A tyrosine on one helix of a DUF433 domain-containing protein from Chloroflexota sits among leucines, isoleucines and alanines, with an extended stretch of the protein's N-terminal chain alongside. That surface is the target for a nanobody, which we follow one candidate at a time. Each is built on the best design so far, the parent, and compared with it. The structures are computed rather than measured, so read every effect on binding as a prediction.

The target: MIPAAPTITIPLHTDEEGVIRVGKSRVRLEQIIHAYYLGETPEGIVDSFPSLTTSDVYAVVAYYLANRQAVDAYVRQRDEQVEQIIHEMQSNLTPEARDLRTRLRAYKDDQKKHQ

The starting nanobody: DVQLVESGGGLVQPGGSLRLSCAASGRTFTIGDAGWFRQAPGKAREFVVAIGLFGNTQDAVSLEGRFTISRDNAKNTVYLQINSLRPEDTAVYYCASAEYPILGPLQSPGDYAYWGQGTLVTVSS

Predicted complex (target, then binder):
Amino acid sequence: MIPAAPTITIPLHTDEEGVIRVGKSRVRLEQIIHAYYLGETPEGIVDSFPSLTTSDVYAVVAYYLANRQAVDAYVRQRDEQVEQIIHEMQSNLTPEARDLRTRLRAYKDDQKKHQ
Amino acid sequence: DVQLVESGGGLVQPGGSLRLSCAASGRTFTIGDAGWFRQAPGKAREFVVAIGLFGNTQDAVSLEGRFTISRDNAKNTVYLQINSLRPEDTAVYYCASAEYPILGPLQSPGDYAYWGQGTLVTVSS
Repeated sequence: MIPAAPTITIPLHTDEEGVIRVGKSRVRLEQIIHAYYLGETPEGIVDSFPSLTTSDVYAVVAYYLANRQAVDAYVRQRDEQVEQIIHEMQSNLTPEARDLRTRLRAYKDDQKKHQ
Repeated sequence: DVQLVESGGGLVQPGGSLRLSCAASGRTFTIGDAGWFRQAPGKAREFVVAIGLFGNTQDAVSLEGRFTISRDNAKNTVYLQINSLRPEDTAVYYCASAEYPILGPLQSPGDYAYWGQGTLVTVSS
């Protein structure tokens, strides 16, 4: 008898605020996906996030590639939420708020280049 | 303990529509990959439709797209819209949630860790 198609559970969980995180770490899913967009290998990503195992990162990347459109939409929604926060911070401008906005806009523009 | 609670079942006429809801009762539980299953009297539980944590869906081909799943993560709730109801849709409908996201088919009941007690849908003239 041929076995049913195998399933693999993926080390992602949603915290109480609705943020999706990797393994038992505080690393957010979008941090891994952003690194992948920038061309980092799974091994390079593990170096950047030492609380994760190589297995965690490969599982997340595999899940992403199988669900690219849905995960891309999630990452865009998260990026837009950050951009909205920065826009609200603009009304109470501090040097730090301006600097954060500049860095996040540059990061988002780089994201679009790789999508 | 985590409990999923289905609601919205009832008596409907053929050709009608019905919307079922599935909510988690625990403060700390967030519904993951979710599925709807159904069981008619004397029959095995069968897969209806599933939605992944990120909104990707899989449905049973035999149901011809009459069953639409959606989720509202802000309300921690999953919905099943049933259109063009037929007498053979009469069953107890169960909501289920996986503990972790699943890479692969979402149609196996064994991959779901949490189950509701079910809501009865009866389709009769």

Numbering runs sequentially along each chain, not by an antibody scheme. In the binder's CDR2 loop, Phe54 nestles against that tyrosine, Tyr63, while Leu53 and Asn56 meet target Ile20 and Asn67. In CDR3, Pro101 and Leu103 pair their backbones with target Ile10 and Ile8, and in CDR1, Thr30 rests on target Thr14.

The first candidate has leucine in place of Pro101 and valine in place of Leu103. After these changes, the binder is predicted to hold the target more loosely than the parent does. Besides their backbone hydrogen bonds, both original residues press against target Ile10 and Tyr63. The candidate has no reliable bound structure, so a poorer fit there is only an inference.

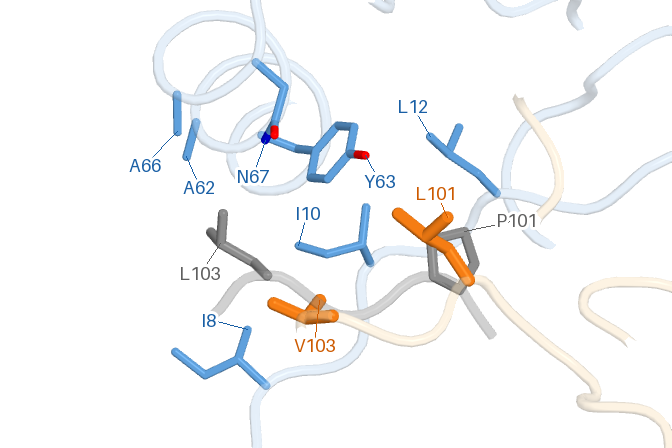
Leucine in place of Pro101 and valine in place of Leu103 near target Ile8, Ile10 and Tyr63, with old side chains gray, new ones orange and target residues blue. Each close-up shows one of several predicted models, with close polar atoms joined by dashes; the text counts only contacts that most of the models share.

Next come leucine in place of Ile102 and proline in place of Asp111, a pair I'd call a predicted loser for binding. Both parent residues touch target Thr7, and Asp111 hydrogen-bonds to it. Proline's side chain cannot make that bond, though with the new placement uncertain, either change could be responsible.

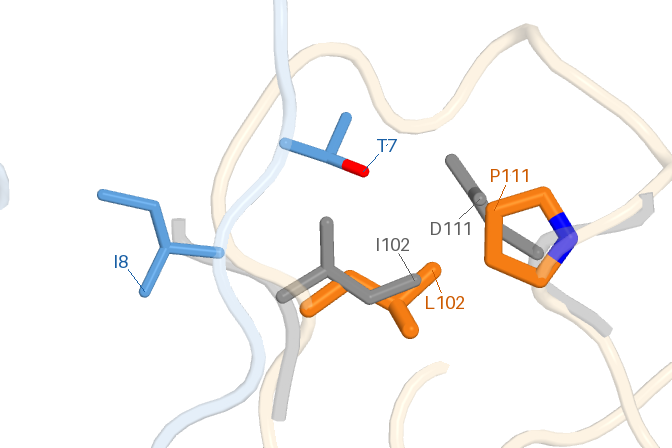
Leucine in place of Ile102 and proline in place of Asp111, overlaid on the parent's pose by target Thr7 and Ile8.

With leucine in place of Asn56 and aspartate in place of Gly104, our model estimates diminished binding. Leucine has no polar group to keep Asn56's hydrogen bond to target Asn67. Gly104 has no lasting contact, but its flexibility may help shape CDR3. No dependable pose emerges to separate these explanations.

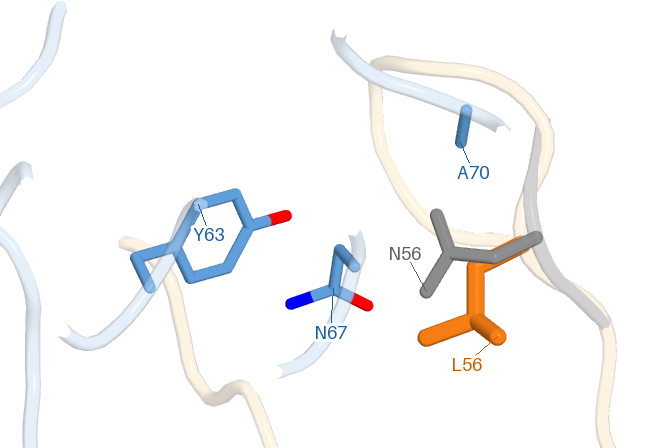
Leucine in place of Asn56, overlaid on the parent's pose near target Tyr63, Asn67 and Ala70.

With arginine in place of Leu103, the binder is expected to grip more loosely than the parent. The leucine lies against target Ile8, Ile10, Ala62 and Tyr63. The model cannot place the candidate with confidence, but these largely nonpolar neighbors would probably offer little compensation for burying a charge.

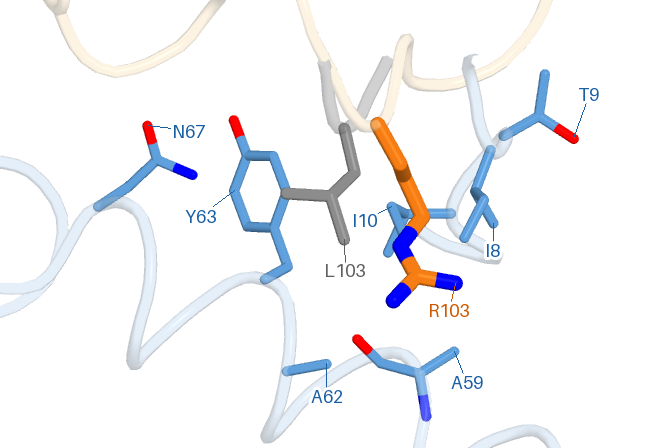
Arginine in place of Leu103, set on the parent's pose among target Ile8, Ile10, Ala62 and Tyr63.

I'd call valine in place of Phe54 a loser for predicted binding. The phenyl ring occupies a hydrophobic pocket lined by target Leu12, Ile20, Leu29, Tyr63, Ala70, Val71 and Tyr74. Valine's contacts are unresolved, but it is likely too short to fill that space, however greasy it is.

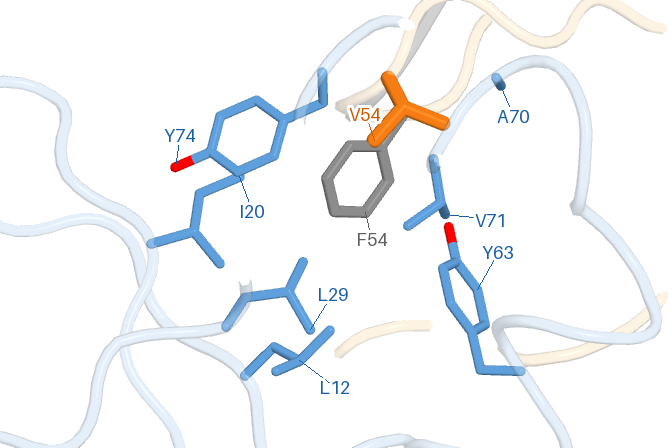
Valine in place of Phe54, set on the parent's pose among target Ile20, Leu29, Tyr63 and Tyr74.

Our model estimates that isoleucine in place of Leu53, with lysine in place of Pro105, sharply diminishes binding. In the parent, Leu53 leans on target Ile20, while Pro105 only grazes target Ala5 and Thr7. Such modest contacts don't explain so large a drop, and the candidate yields no trustworthy structure to inspect.

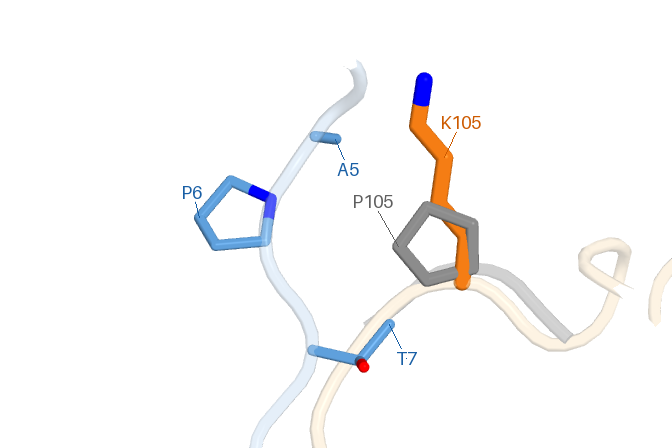
Lysine in place of Pro105, overlaid on the parent's pose beside target Ala5, Pro6 and Thr7.

Given leucine in place of Ile102 and arginine in place of Gly104, the binder's modeled hold is looser than the parent's. Of the original residues, only Ile102 steadily touches the target, at Thr7, and the new arrangement is uncertain. Both candidates with Leu102 have lost ground, but each carries another change that could be the cause.

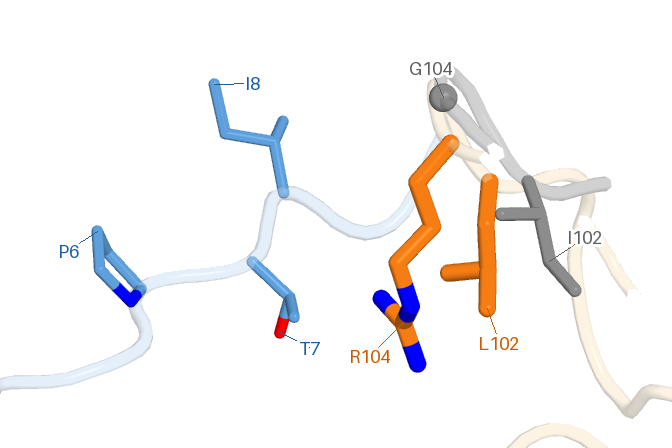
Leucine in place of Ile102 and arginine in place of Gly104, near target Pro6, Thr7 and Ile8.

Leucine in place of Pro101 returns, now with serine in place of Asp111, and I'd call this a heavy loser in the predictions. Pro101 fits against target Ile10, Leu12 and Tyr63, and Asp111 bonds to target Thr7. Neither replacement can be located reliably. Losing proline's rigid ring is a plausible problem in both Leu101 candidates, though neither isolates it.

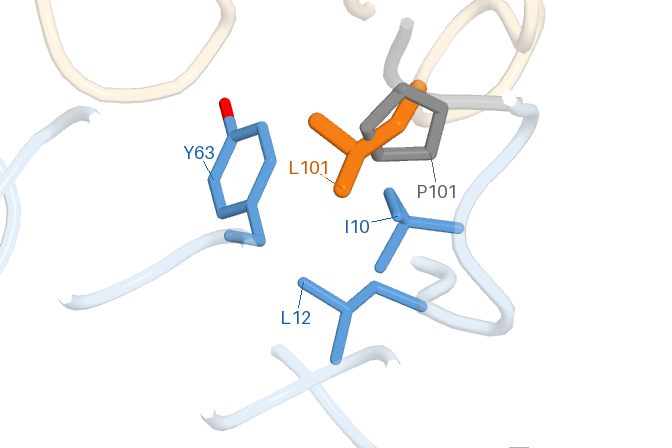
Leucine in place of Pro101, laid onto the parent's pose against target Ile10, Leu12 and Tyr63.

For leucine in place of Phe54 and phenylalanine in place of Pro105, the model estimates greatly diminished binding. It finds no convincing pose. Leucine may underfill the pocket around target Ile20 and Tyr74, while phenylalanine adds bulk where proline only skims target Ala5 and Thr7.

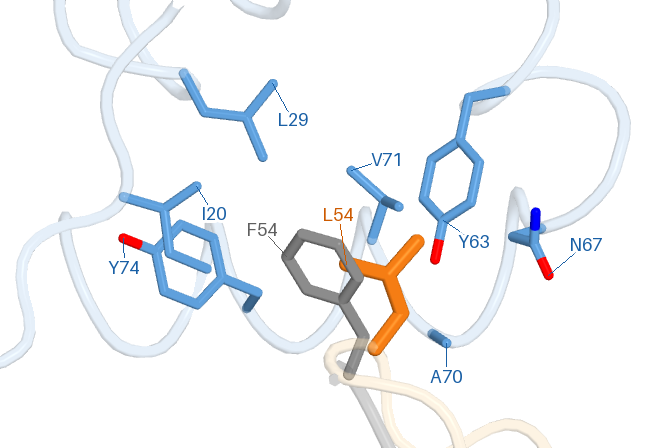
Leucine in place of Phe54, laid onto the parent's pose among target Ile20, Tyr63, Val71 and Tyr74.

With arginine in place of Ile102 and serine in place of Gln107, the binder is predicted to hold on more tightly than the parent. Where isoleucine rested on target Thr7, arginine lightly brushes Thr7, Ile8, Ile10 and Tyr63. Position 107 has no consistent contact before or after. Elsewhere, binder Tyr100 settles against target Thr9, and binder Asp111 loses its bond and packing with Thr7. This reshuffling doesn't clearly explain the gain or credit either change. Both carry forward in the new parent.

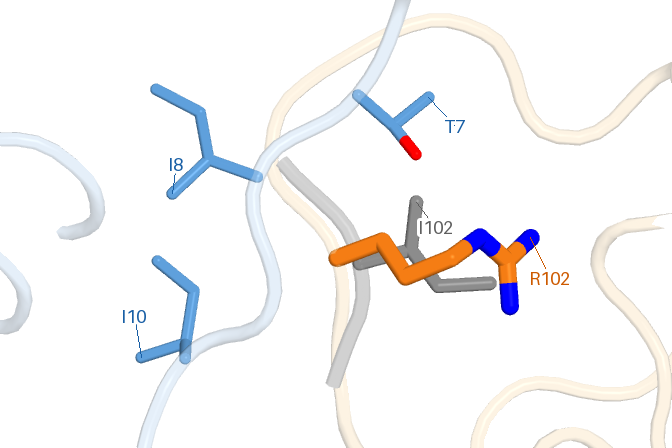
Arginine in place of Ile102, beside target Thr7, Ile8 and Ile10.

I'd call glycine in place of Phe54, with alanine in place of Pro101, a big loser for computed binding. Both original rings lie against target Leu12 and Tyr63. There is no credible new pose, but removing one side chain and trimming the other presumably gives up much of the buried hydrophobic surface.

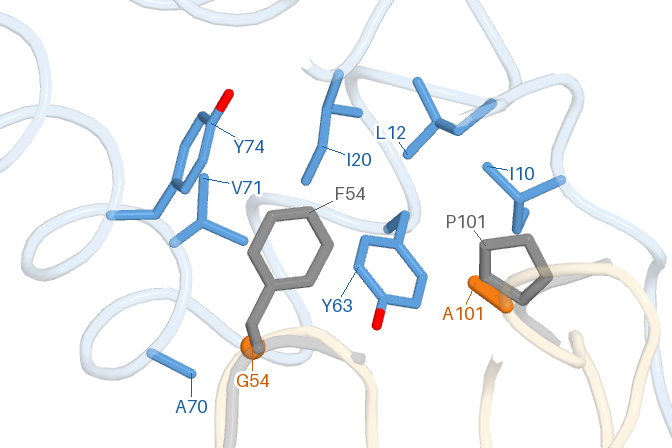
Glycine in place of Phe54 and alanine in place of Pro101, on the parent's pose near target Ile10, Leu12, Tyr63 and Tyr74.

Our model estimates that glutamine in place of Tyr100 and tryptophan in place of Arg102 together diminish binding. The nanobody also docks differently. Position 100 moves from target Thr9 to Phe49, and position 102 leaves the Thr7 region for target Arg28, Glu30 and Gln31. These new contacts come at the expense of the old ones, and the parent stays.

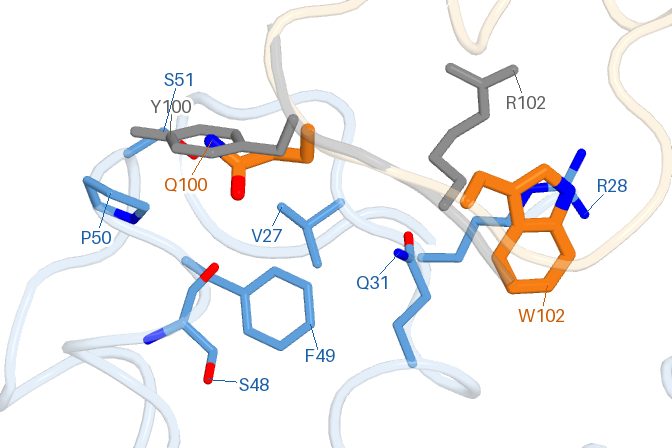
Glutamine in place of Tyr100 and tryptophan in place of Arg102 near target Arg28, Gln31 and Phe49, with the parent laid onto the new pose.

With proline in place of Arg102, the predicted hold is far looser than the parent's. Arginine's glancing contacts around target Thr7 and Ile8 seem too light to explain this, and the candidate's pose is unsettled. I suspect the backbone: proline restricts it right between binder Pro101 and Leu103, which pair with the target's main chain.

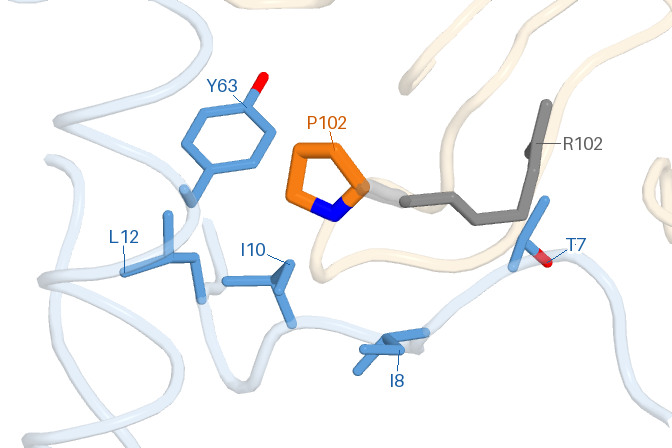
Proline in place of Arg102, overlaid on the parent's pose by target Thr7, Ile8 and Ile10.

I'd call tyrosine in place of Pro105 a major loser for modeled binding. The proline only just reaches target Pro6 and Thr7, and tyrosine's position is unclear. Every candidate replacing Pro105 has fallen steeply, and this one isolates the change. The compact, rigid ring may matter more for CDR3's shape than for its contacts.

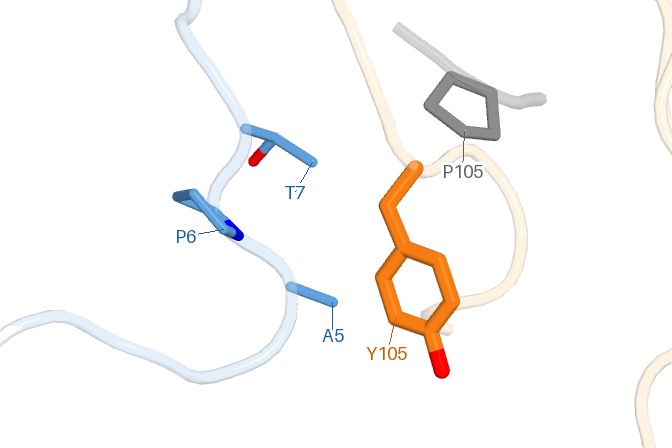
Tyrosine in place of Pro105, next to target Ala5, Pro6 and Thr7.

Our model estimates that arginine in place of Thr30 boosts binding. Arginine keeps the contact with target Thr14, and binder Thr28 now rests against target Glu16. A long, positive side chain plausibly suits this edge of the site, where target Asp15 and Glu16 are acidic. Arg30 joins the parent.

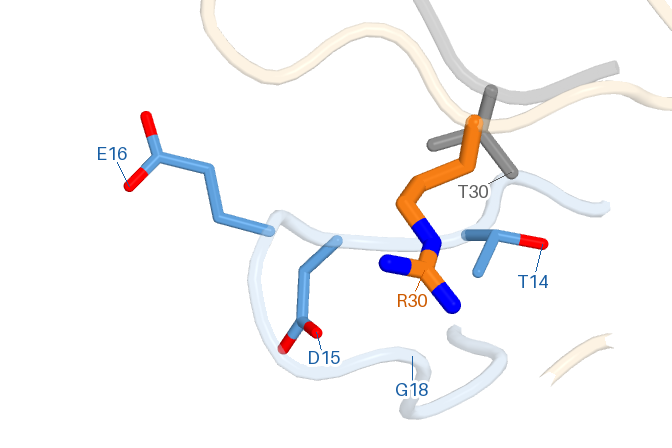
Arginine in place of Thr30, near target Thr14, Asp15 and Glu16.

With arginine in place of Gly52, the binder is expected to hold on much more loosely than the parent. The glycine makes no persistent target contact, and the candidate cannot be placed securely. A large side chain here may distort CDR2 just ahead of binder Leu53 and Phe54.

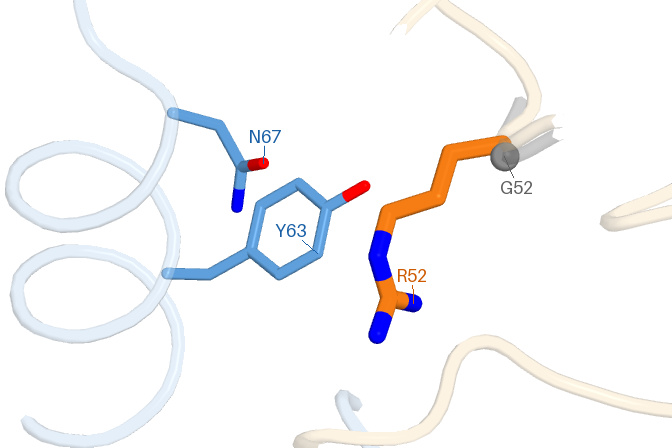
Arginine in place of Gly52, set on the parent's pose near target Tyr63 and Asn67.

I'd call lysine in place of Tyr100, with asparagine in place of Ser108, a predicted winner for binding. Lysine lies against target Thr9 as tyrosine did, so that contact apparently needs no aromatic ring. Asn108 makes faint contact with target Ala4, whereas serine had no regular partner. These small differences don't reveal which change helps, and both are kept.

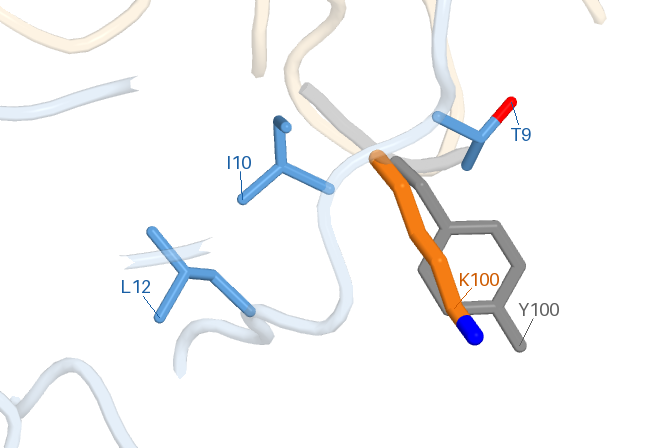
Lysine in place of Tyr100, beside target Thr9, Ile10 and Leu12.

Serine in place of Ala98 boosts binding, by our model's estimate. Neither residue stays in touch with the target, yet binder Arg30 gains a hydrogen bond to the backbone of target Glu16. The added hydroxyl may act indirectly, adjusting how the loops sit. Ser98 is kept.

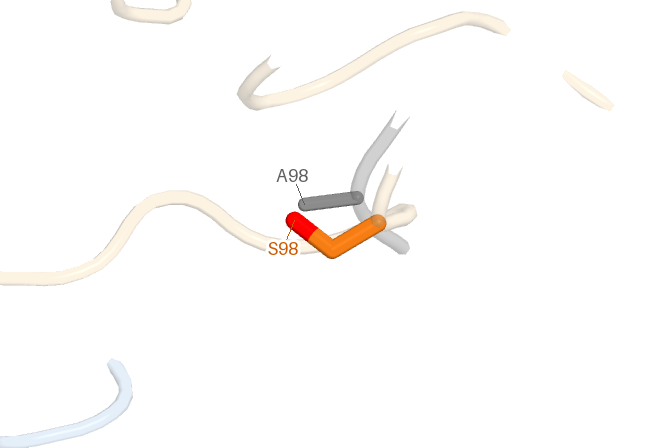
Serine in place of Ala98, with no target residue close enough to draw.

That candidate is the best overall, with far better predicted binding than the starting nanobody. It carries Arg30, Ser98, Lys100, Arg102, Ser107 and Asn108. In its confidently modeled interface, Arg102 hydrogen-bonds to target Thr7 and Thr9, Asp111 again bonds to target Thr7, and Pro105 rests on target Ala5.

The final sequence: DVQLVESGGGLVQPGGSLRLSCAASGRTFRIGDAGWFRQAPGKAREFVVAIGLFGNTQDAVSLEGRFTISRDNAKNTVYLQINSLRPEDTAVYYCASSEKPRLGPLSNPGDYAYWGQGTLVTVSS

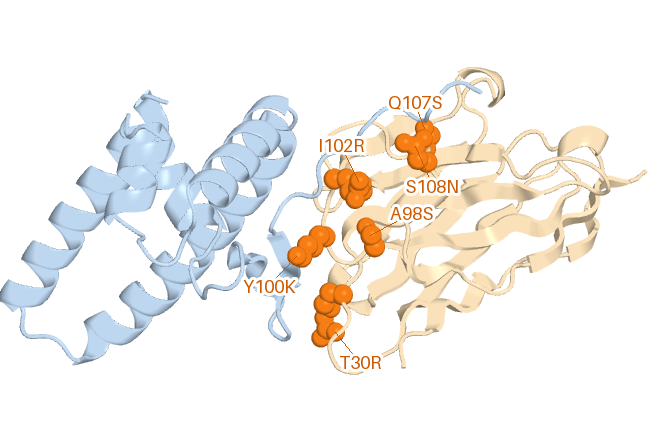
The whole final complex, with the target pale blue, the binder pale orange and side chains that differ from the start as orange spheres.

The predictions favor a binder that combines hydrophobic packing around target Tyr63 with backbone pairing along target Ile8 and Ile10. On the binder, that means a large aromatic side chain at 54, a nonpolar leucine at 103 and proline at 105. Pro101, Leu53 and Asn56 also carry contacts and look worth keeping, though they are only ever changed alongside something else.

Around that core, the predictions favor long, positive side chains: arginine at 30, facing target Thr14 and Glu16, and, on the weaker evidence of paired changes, lysine at 100 and arginine at 102, beside target Thr9 and Thr7. Serine at 98 appears to help from behind the interface. They disfavor shrinking Phe54, putting a charge at 103, placing proline at 102, and adding bulk at Gly52 or Pro105, where residues with little target contact seem to hold the binding loops in shape.